# Substitutions in a nanobody designed against a Rikenellaceae Rhs protein

The target is the type IV secretion protein Rhs from Rikenellaceae, or possibly one domain of it. The modelled site spans β-strands and adjoining loops, where charged side chains lie among tyrosines and aliphatic residues.

Target sequence: MKTKIFIIIILSLCGLSLPAQDKPSKSNLTVKEWNIDAGSNQKVLDHLTIYNESGKKIEEAEYDRKGQKWRKKFEYSPDGKLQRVLTYDSSNRLDNIRKFEFNELGRKKTEYVYDSKGKLKRCKVYEYSYAASGD

The binder is a 118-residue nanobody that initially has no reliable placement on the target.

Starting sequence: QVQLQESGGGLVQAGGSLRLSCAGSGRTLTLDEMAWFRQAPGKEREFVSSIKWISGSTVYRDSVKGRFTIARDNAANAVYLQMNSLKPEDTAVYYCAAKTVFSTDYYWGQGTQVTVSS

Backbone model:
């Protein structure tokens, strides 16, 4: 009298040491964020983000039920440093321009803020210091 | 919408000096940067020097560093290029250029001829 043992071999197409999956690329990515009204099920655009081929943010906008609240466009130097940000109001009119200069270490040195007519309104100067070791 | 007019070019012997001037007109309240470029016959236009309008930070092409000095006069909407120890290879048409806070491209002047004889 022999008992047949049925062995089920489960083959995983992906083993325990799966190759690392590529993280989702931001290259040419558009992200739309929608709010859905629980009462009406109406779908309303809330936020838009657009990335360039290098995976850097080039456009961002926020919305409400009345349309665009604001829009920003981002521009980069060839070495990938953020150079200029244009901010637009709810009527998609230019509100301000921000420009950046960097120090030799690649840190922000100065930010300039201009109004829509190109008049300099203010600047921010960055100061860097290190705490003494052992303090 | 920025108009640029160069002056101060001419003929000078090697080792001599010239001072180029560039006056801006039009919508100059929005200036971000002014620069000098040059173009010799049969060559591509090349960067010489630039100055940031607000900070006064300067950049020089390596071959002119220590010989050329860029300066600005914000009140006059003008930029200058002091060229000392001139060499025959500095012979070119020199162009004034400007960027505004709105522009991604330079506005260009008409150019001024600089000729350095040996």
């Amino acid at each position: 009298m022999k008992t047949k043992i049925f062995i089920i071999i489960i083959l995983s197409l992906c083993g325990l040491s799966l190759p690392a999956q590529d993280k989702p690329s931001k290259s040419n990515l558009t992200v739309k964020e929608w709010n859905i009204d629980a009462g009406s099920n109406q779908k309303v655009l809330d936020h838009l983000t657009i990335y360039n081929e290098s995976g850097k943010k080039i456009e961002e906008a926020e919305y409400d039920r009345k349309g665009q609240k604001w829009r920003k466009k981002f521009e980069y130097s060839p070495d990938g440093k953020l150079q200029r940000v244009l901010t637009y109001d709810s009527s998609n009119r230019l509100d301000n321009i921000r420009k950046f200069e960097f120090n030799e270490l690649g840190r922000k040195k100065t930010e300039y803020v201009y109004d829509s007519k190109g008049k300099l309104k203010r600047c921010k100067v960055y100061e860097y210091s290190y705490a003494a070791s052992g303090d | 919408q920025v108009q640029l007019q160069e002056s101060g070019g001419g003929l000078v012997q090697a080792g001599g000096s010239l001072r180029l001037s560039c006056a801006g007109s039009g919508r100059t309240l929005t200036l971000d940067e002014m620069a000098w470029f040059r173009q010799a016959p049969g060559k591509e236009r090349e960067f010489v020097s630039s100055i940031k309008w607000i900070s006064g930070s300067t950049v020089y092409r390596d071959s002119v560093k220590g010989r050329f000095t860029i300066a600005r006069d914000n009140a006059a909407n003008a930029v200058y290029l002091q060229m000392n120890s001139l060499k025959p290879e500095d012979t070119a048409v020199y162009y004034c250029a400007a960027k505004t806070v709105f522009s991604t491209d330079y506005y260009w002047g008409q150019g001024t001829q600089v000729t350095v004889s040996s």

Structures and outcomes alike are computed, so a prediction rather than an assay settles each comparison. Residues are numbered sequentially along each chain, not by an antibody scheme. All substitutions are in the binder, and each variant is built on the best design so far, replacing it only if predicted to improve on it.

## Variant 1: I54R

I54 lies in CDR2, and its contacts cannot be assigned in the starting design. After I54R, the binder is predicted to show a gain in affinity over the start. R54 rests against target Y112, Y114 and L120. Arginine probably suits this patch because its long side chain can lie along tyrosine rings while keeping its charge near solvent. R54 is carried forward.

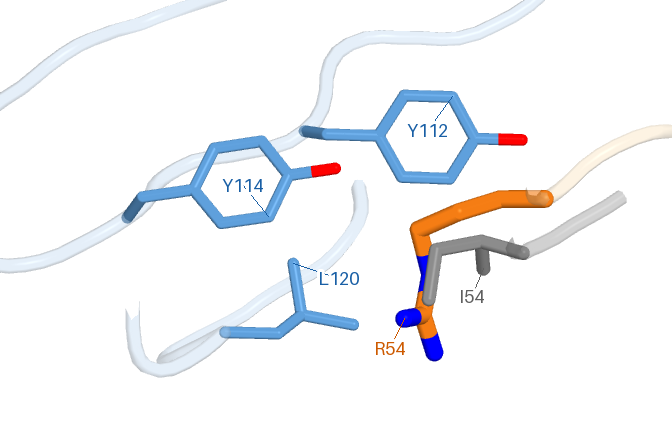
I54R beside target Y112, Y114 and L120, with the old side chain gray, the new one orange and target residues blue. In every panel, a dashed line is a polar contact in that particular model; the discussion ignores those that don't recur across predictions.

## Variant 2: F102T

F102 in CDR3 makes a backbone hydrogen bond to target R84 and lies against target L94, I97 and S116 through G118. Adding F102T is expected to make binding much weaker. The binder loses its defined placement, plausibly because this design relies on nonpolar bulk that threonine cannot supply.

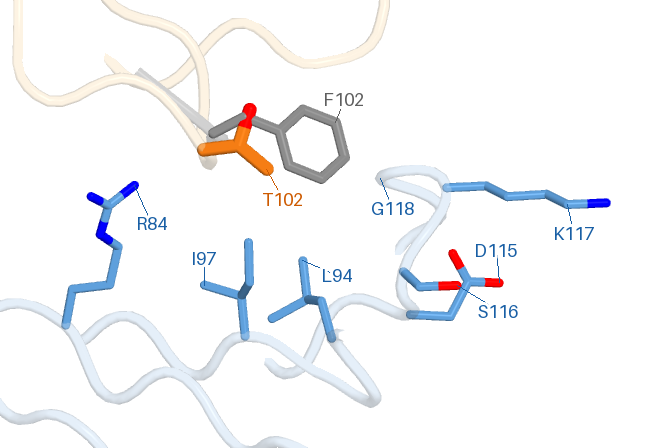
F102T laid onto the earlier pose, near target R84, L94, I97 and K117.

## Variant 3: T100Y

T100 in CDR3 has no consistent contact with the target. T100Y yields a binder predicted to grip far less firmly than the best design so far. No reliable pose emerges. The contacts do not explain the loss, although a ring might disturb CDR3 as it is arranged in this design.

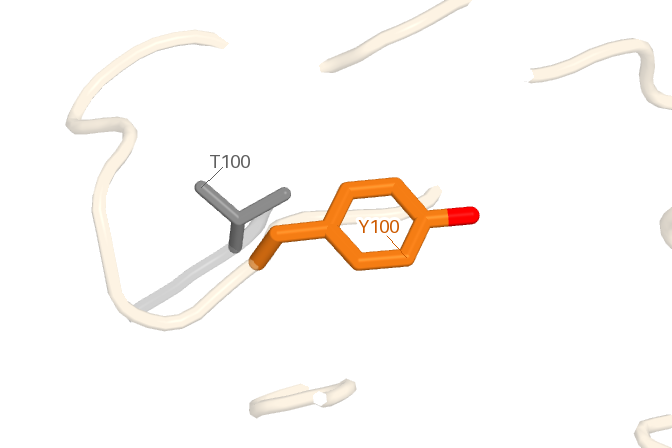
T100Y, with no target residue close enough to be drawn.

## Variant 4: T30E+D32Y+S55L+S103T

In CDR1, T30 touches target G118 and D32 forms a salt bridge with target K99. S55 in CDR2 hydrogen-bonds to target E101, and S103 in CDR3 has a backbone hydrogen bond to target R84. After these substitutions, the binder shows a large predicted loss in affinity, and its position becomes uncertain. Removing the salt bridge and the S55 hydroxyl may contribute, but neither change is isolated.

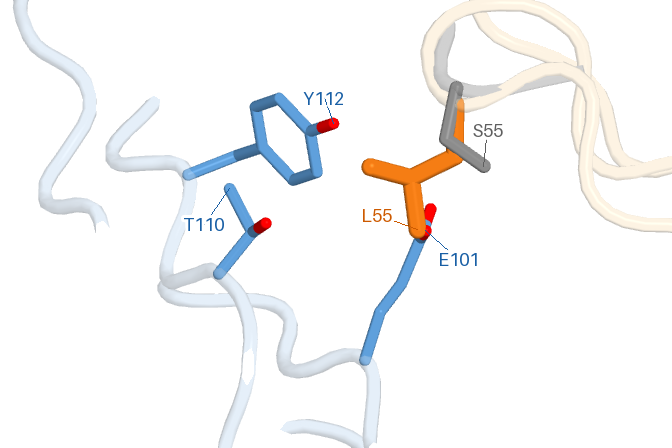
S55L laid onto the earlier pose, near target E101, T110 and Y112.

## Variant 5: D32F+K52T+R54Y+F102D

D32 pairs with target K99, K52 in CDR2 leans on target E101, R54 covers the target's tyrosine patch, and F102 meets target L94 and I97. Changing all four is expected to weaken binding greatly. The complex is no longer well defined, perhaps because a charge pair disappears while a carboxylate arrives beside nonpolar residues.

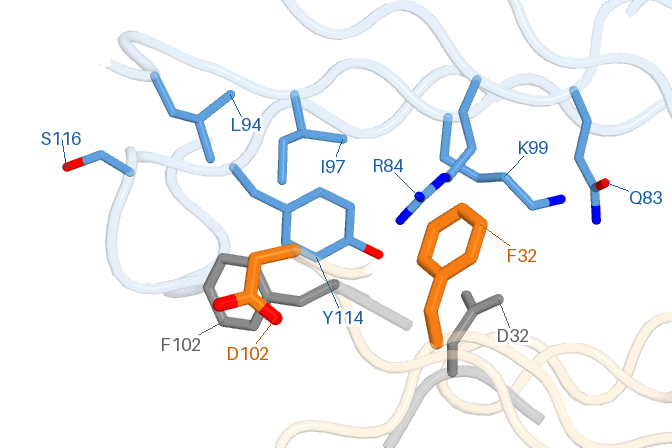
F102D and D32F with target R84, L94, I97 and K99.

## Variant 6: K52S

K52 lies against target E101. K52S yields a binder modelled to hold the target far less firmly, with no settled orientation. In this background, the lysine's reach and positive charge may help position CDR2 near the glutamate.

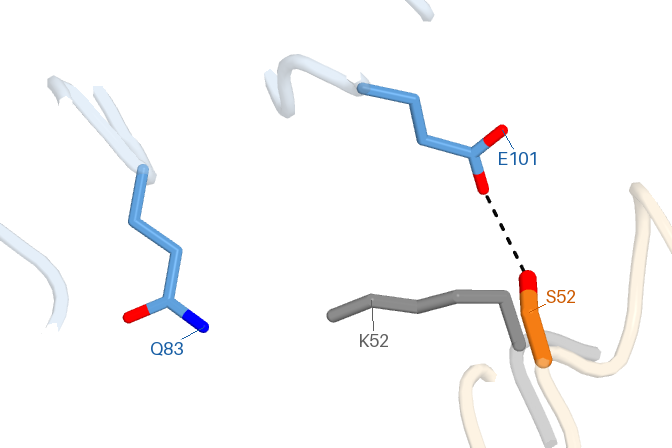
K52S with target Q83 and E101.

## Variant 7: S103P

S103 makes a backbone hydrogen bond to target R84. After S103P, predicted affinity falls sharply, and the binder cannot be placed reliably. Proline lacks an amide hydrogen and restricts the backbone, either of which could disrupt the pairing with target R84.

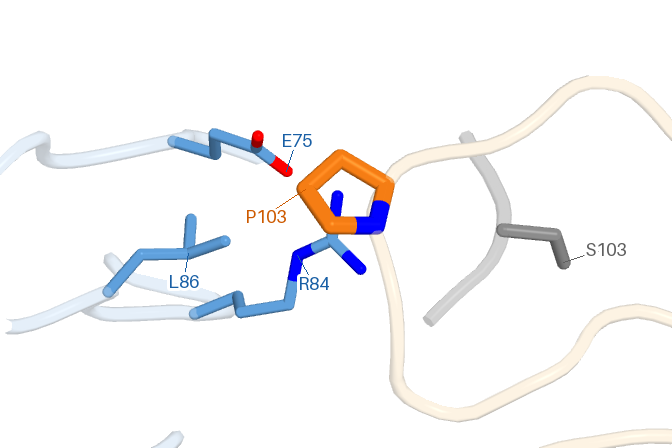
S103P laid onto the earlier pose, near target E75, R84 and L86.

## Variant 8: F102L

F102 spans target L94, I97 and the loop from S116 to G118. Adding F102L is expected to leave binding about the same. L102 keeps the backbone bond to target R84 and still touches target K117 and G118, while binder V101 now reaches target I97. An aromatic ring therefore seems unnecessary here. With no gain, F102 stays.

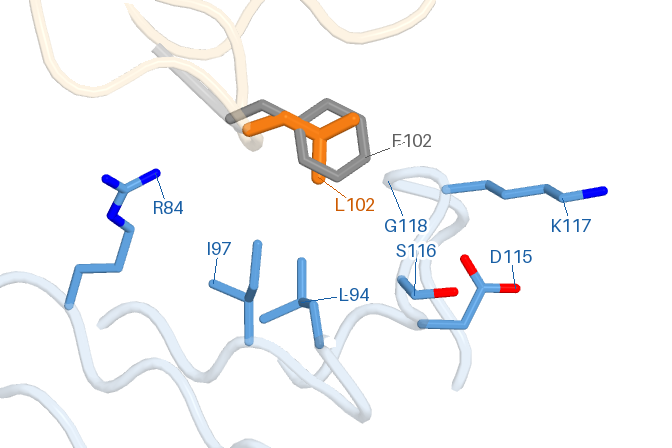
F102L with target R84, L94, I97, K117 and G118.

## Variant 9: T30D+K52E+S57T+V101I

T30 touches target G118, K52 meets target E101, and S57 in CDR2 grazes target E101 and K109. V101 in CDR3 sits against target K99 and Y114, with a backbone hydrogen bond to target R84. The combination yields a binder with a much weaker predicted grip and no dependable pose. Repulsion between E52 and target E101 is one possible cause, inseparable here from the other changes.

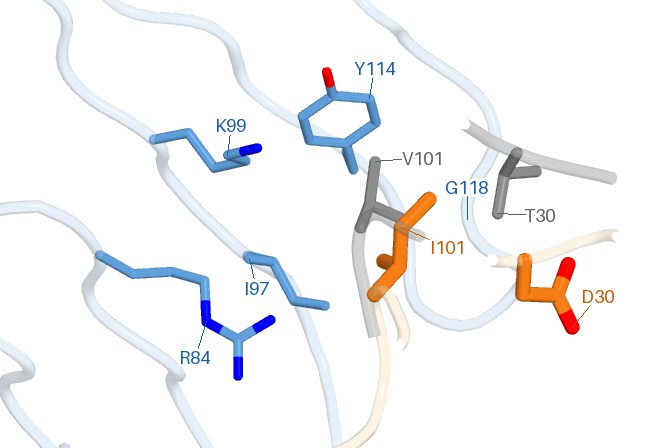
V101I and T30D with target R84, K99, Y114 and G118.

## Variant 10: V101A

The V101 side chain rests on target K99 and Y114. After V101A, the binder shows a large computed loss in affinity. Its placement becomes unclear, suggesting that valine's branched side chain fills space or steadies the backbone in a way alanine cannot.

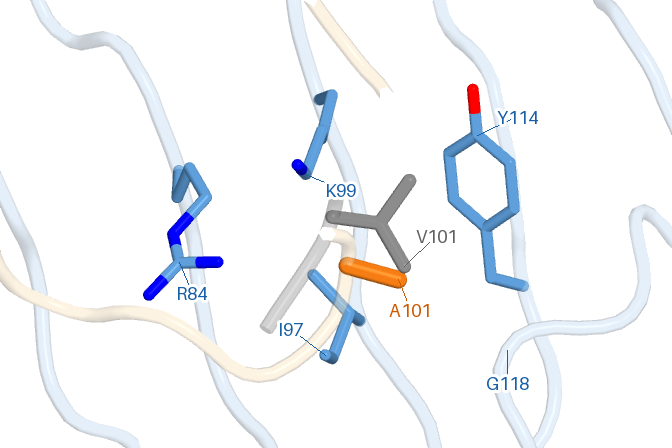
V101A with target R84, I97, K99 and Y114.

## Variant 11: S55H

S55 hydrogen-bonds to target E101. Adding S55H is predicted to make binding far weaker. No convincing complex forms, possibly because histidine is too large to reproduce serine's short hydrogen-bonding geometry.

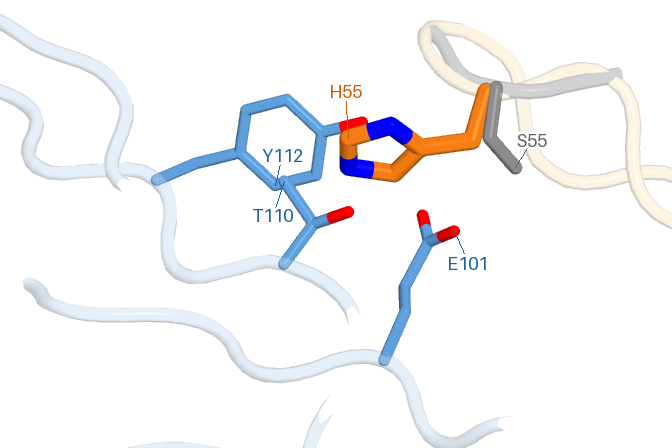
S55H laid onto the earlier pose, near target E101, T110 and Y112.

## Variant 12: T30Q+K52S+V59M+F102T

T30 touches target G118, K52 meets target E101, F102 covers target L94, I97 and the nearby loop, and V59 in CDR2 has no persistent contact. Together these substitutions yield a binder predicted to grip far more firmly than the best design so far.

Q30 stays against target G118, S52 hydrogen-bonds to target K99 and E101, M59 reaches target S77, P78 and D79, and T102 touches target L94. Binder D32 adds a salt bridge to target R84 and a backbone hydrogen bond to target K99, while binder E33 hydrogen-bonds to target Q83.

K52S and F102T are each strongly unfavorable alone, so their effects depend on context. The smaller side chains may allow a closer polar fit when methionine supplies another anchor, but no single substitution can be credited. All four are carried forward.

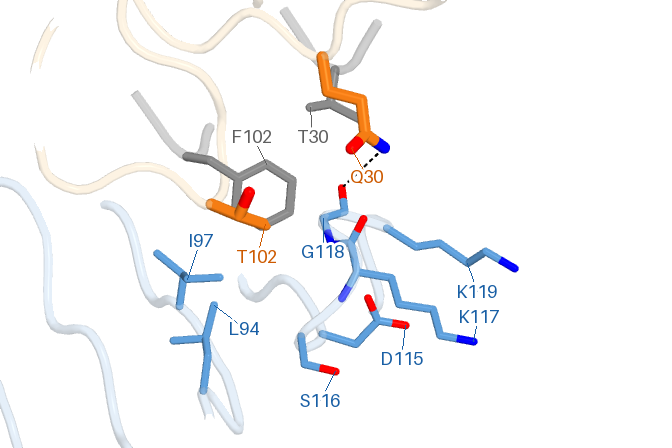
F102T and T30Q with target L94, I97, K117 and G118.

## Variant 13: T102D

T102 rests on target L94. After T102D, the binder is expected to show a large loss in affinity. D102 only brushes target L94, I97 and S116, and binder Q30 loses contact with target G118. A carboxylate is probably costly beside this nonpolar surface, where threonine offers a methyl group.

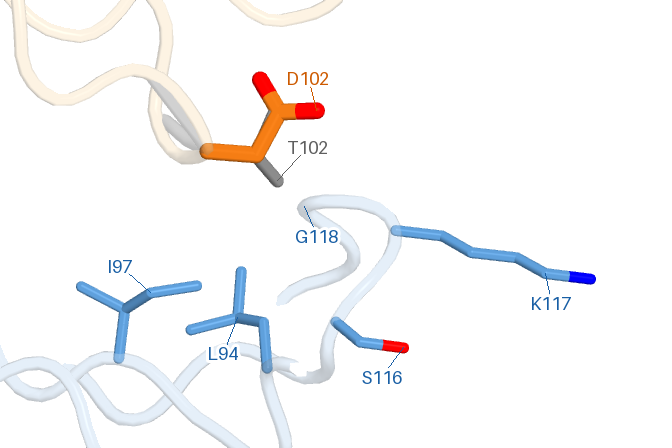
T102D with target L94, I97, S116 and G118.

## Variant 14: S55R

S55 still hydrogen-bonds to target E101. Adding S55R makes modelled binding much weaker and leaves the pose unresolved. Although arginine complements the glutamate's charge, this result and that of S55H suggest that small size matters more.

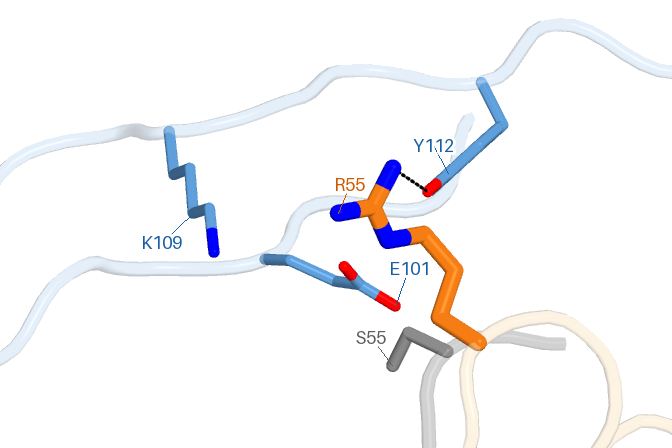
S55R with target E101, K109 and Y112.

## Variant 15: T100Y

T100 now makes glancing contact with target R84. T100Y yields a binder predicted to hold the target more firmly. Y100 forms a backbone hydrogen bond to target R84, and binder T104 gains contact with target L86. The ring has no evident packing partner on the target, so it may act by shaping CDR3. That could explain why the same substitution is unfavorable before the changes of variant 12. Y100 is carried forward.

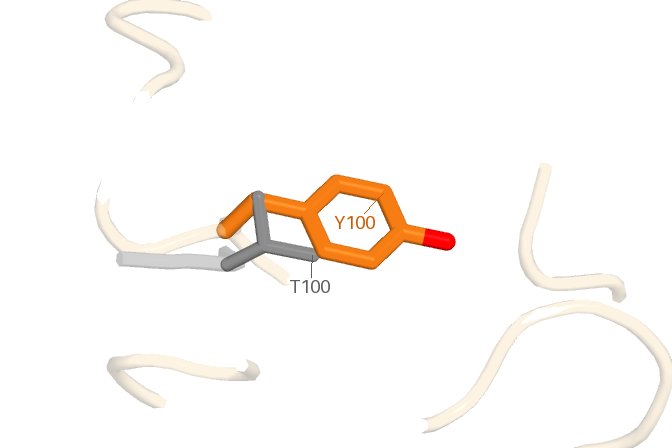
T100Y, with no target residue near enough to appear.

## Variant 16: D32E+R54I+S55Y+K99I

D32 forms salt bridges with target R84 and K99. R54 lies on target Y112 and L120 and hydrogen-bonds to target Y114, while S55 bonds to target E101. The binder's own K99, in CDR3, pairs with target E75 but sits near the like charge of target R84. After these substitutions, predicted affinity drops steeply and no clear pose remains. Disturbing several polar contacts at once probably outweighs any relief of repulsion.

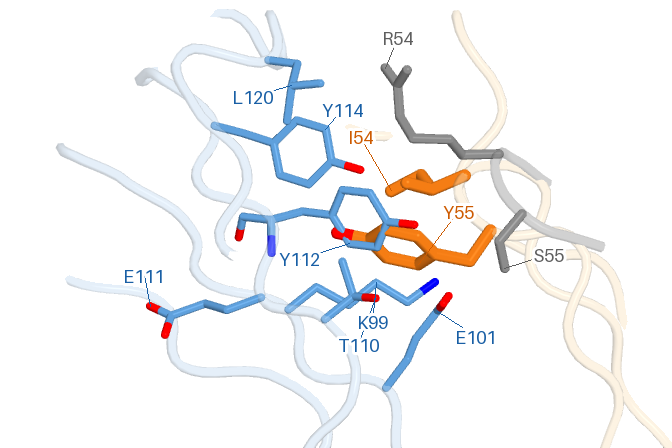
S55Y and R54I laid onto the earlier pose, near target E101, Y112, Y114 and L120.

## Final design: T30Q+K52S+I54R+V59M+T100Y+F102T

Variant 15 is the best overall. It is predicted to bind far better than the start, although confidence in its interface is only moderate.

Final sequence: QVQLQESGGGLVQAGGSLRLSCAGSGRTLQLDEMAWFRQAPGKEREFVSSISWRSGSTMYRDSVKGRFTIARDNAANAVYLQMNSLKPEDTAVYYCAAKYVTSTDYYWGQGTQVTVSS

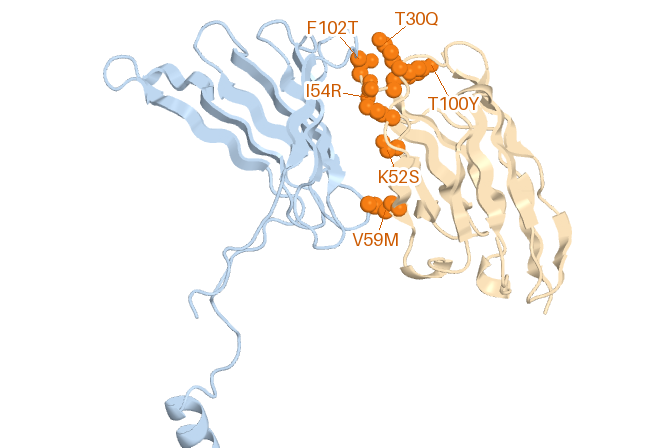
The final complex, with the target pale blue, the binder pale orange and side chains that differ from the start as orange spheres.

## What the predictions favor against this target

The predictions favor a polar core around target R84, K99 and E101. Binder D32 bridges the two basic residues, although it is never varied alone, and serines at 52 and 55 hydrogen-bond to the glutamate. CDR3 positions 100, 101 and 103 engage target R84 through backbone hydrogen bonds, and binder K99 pairs with target E75.

Around this core, the favored side chains are arginine at 54 for the target's tyrosines, valine at 101 for target Y114, and an uncharged residue with some nonpolar surface at 102. Binder M59 and framework F47 extend the interface to target P78. Q30, S52, M59 and T102 are supported only as a set, and Y100 only in their presence.

The predictions disfavor bulky residues at 55, alanine at 101, aspartate at 102 and proline at 103.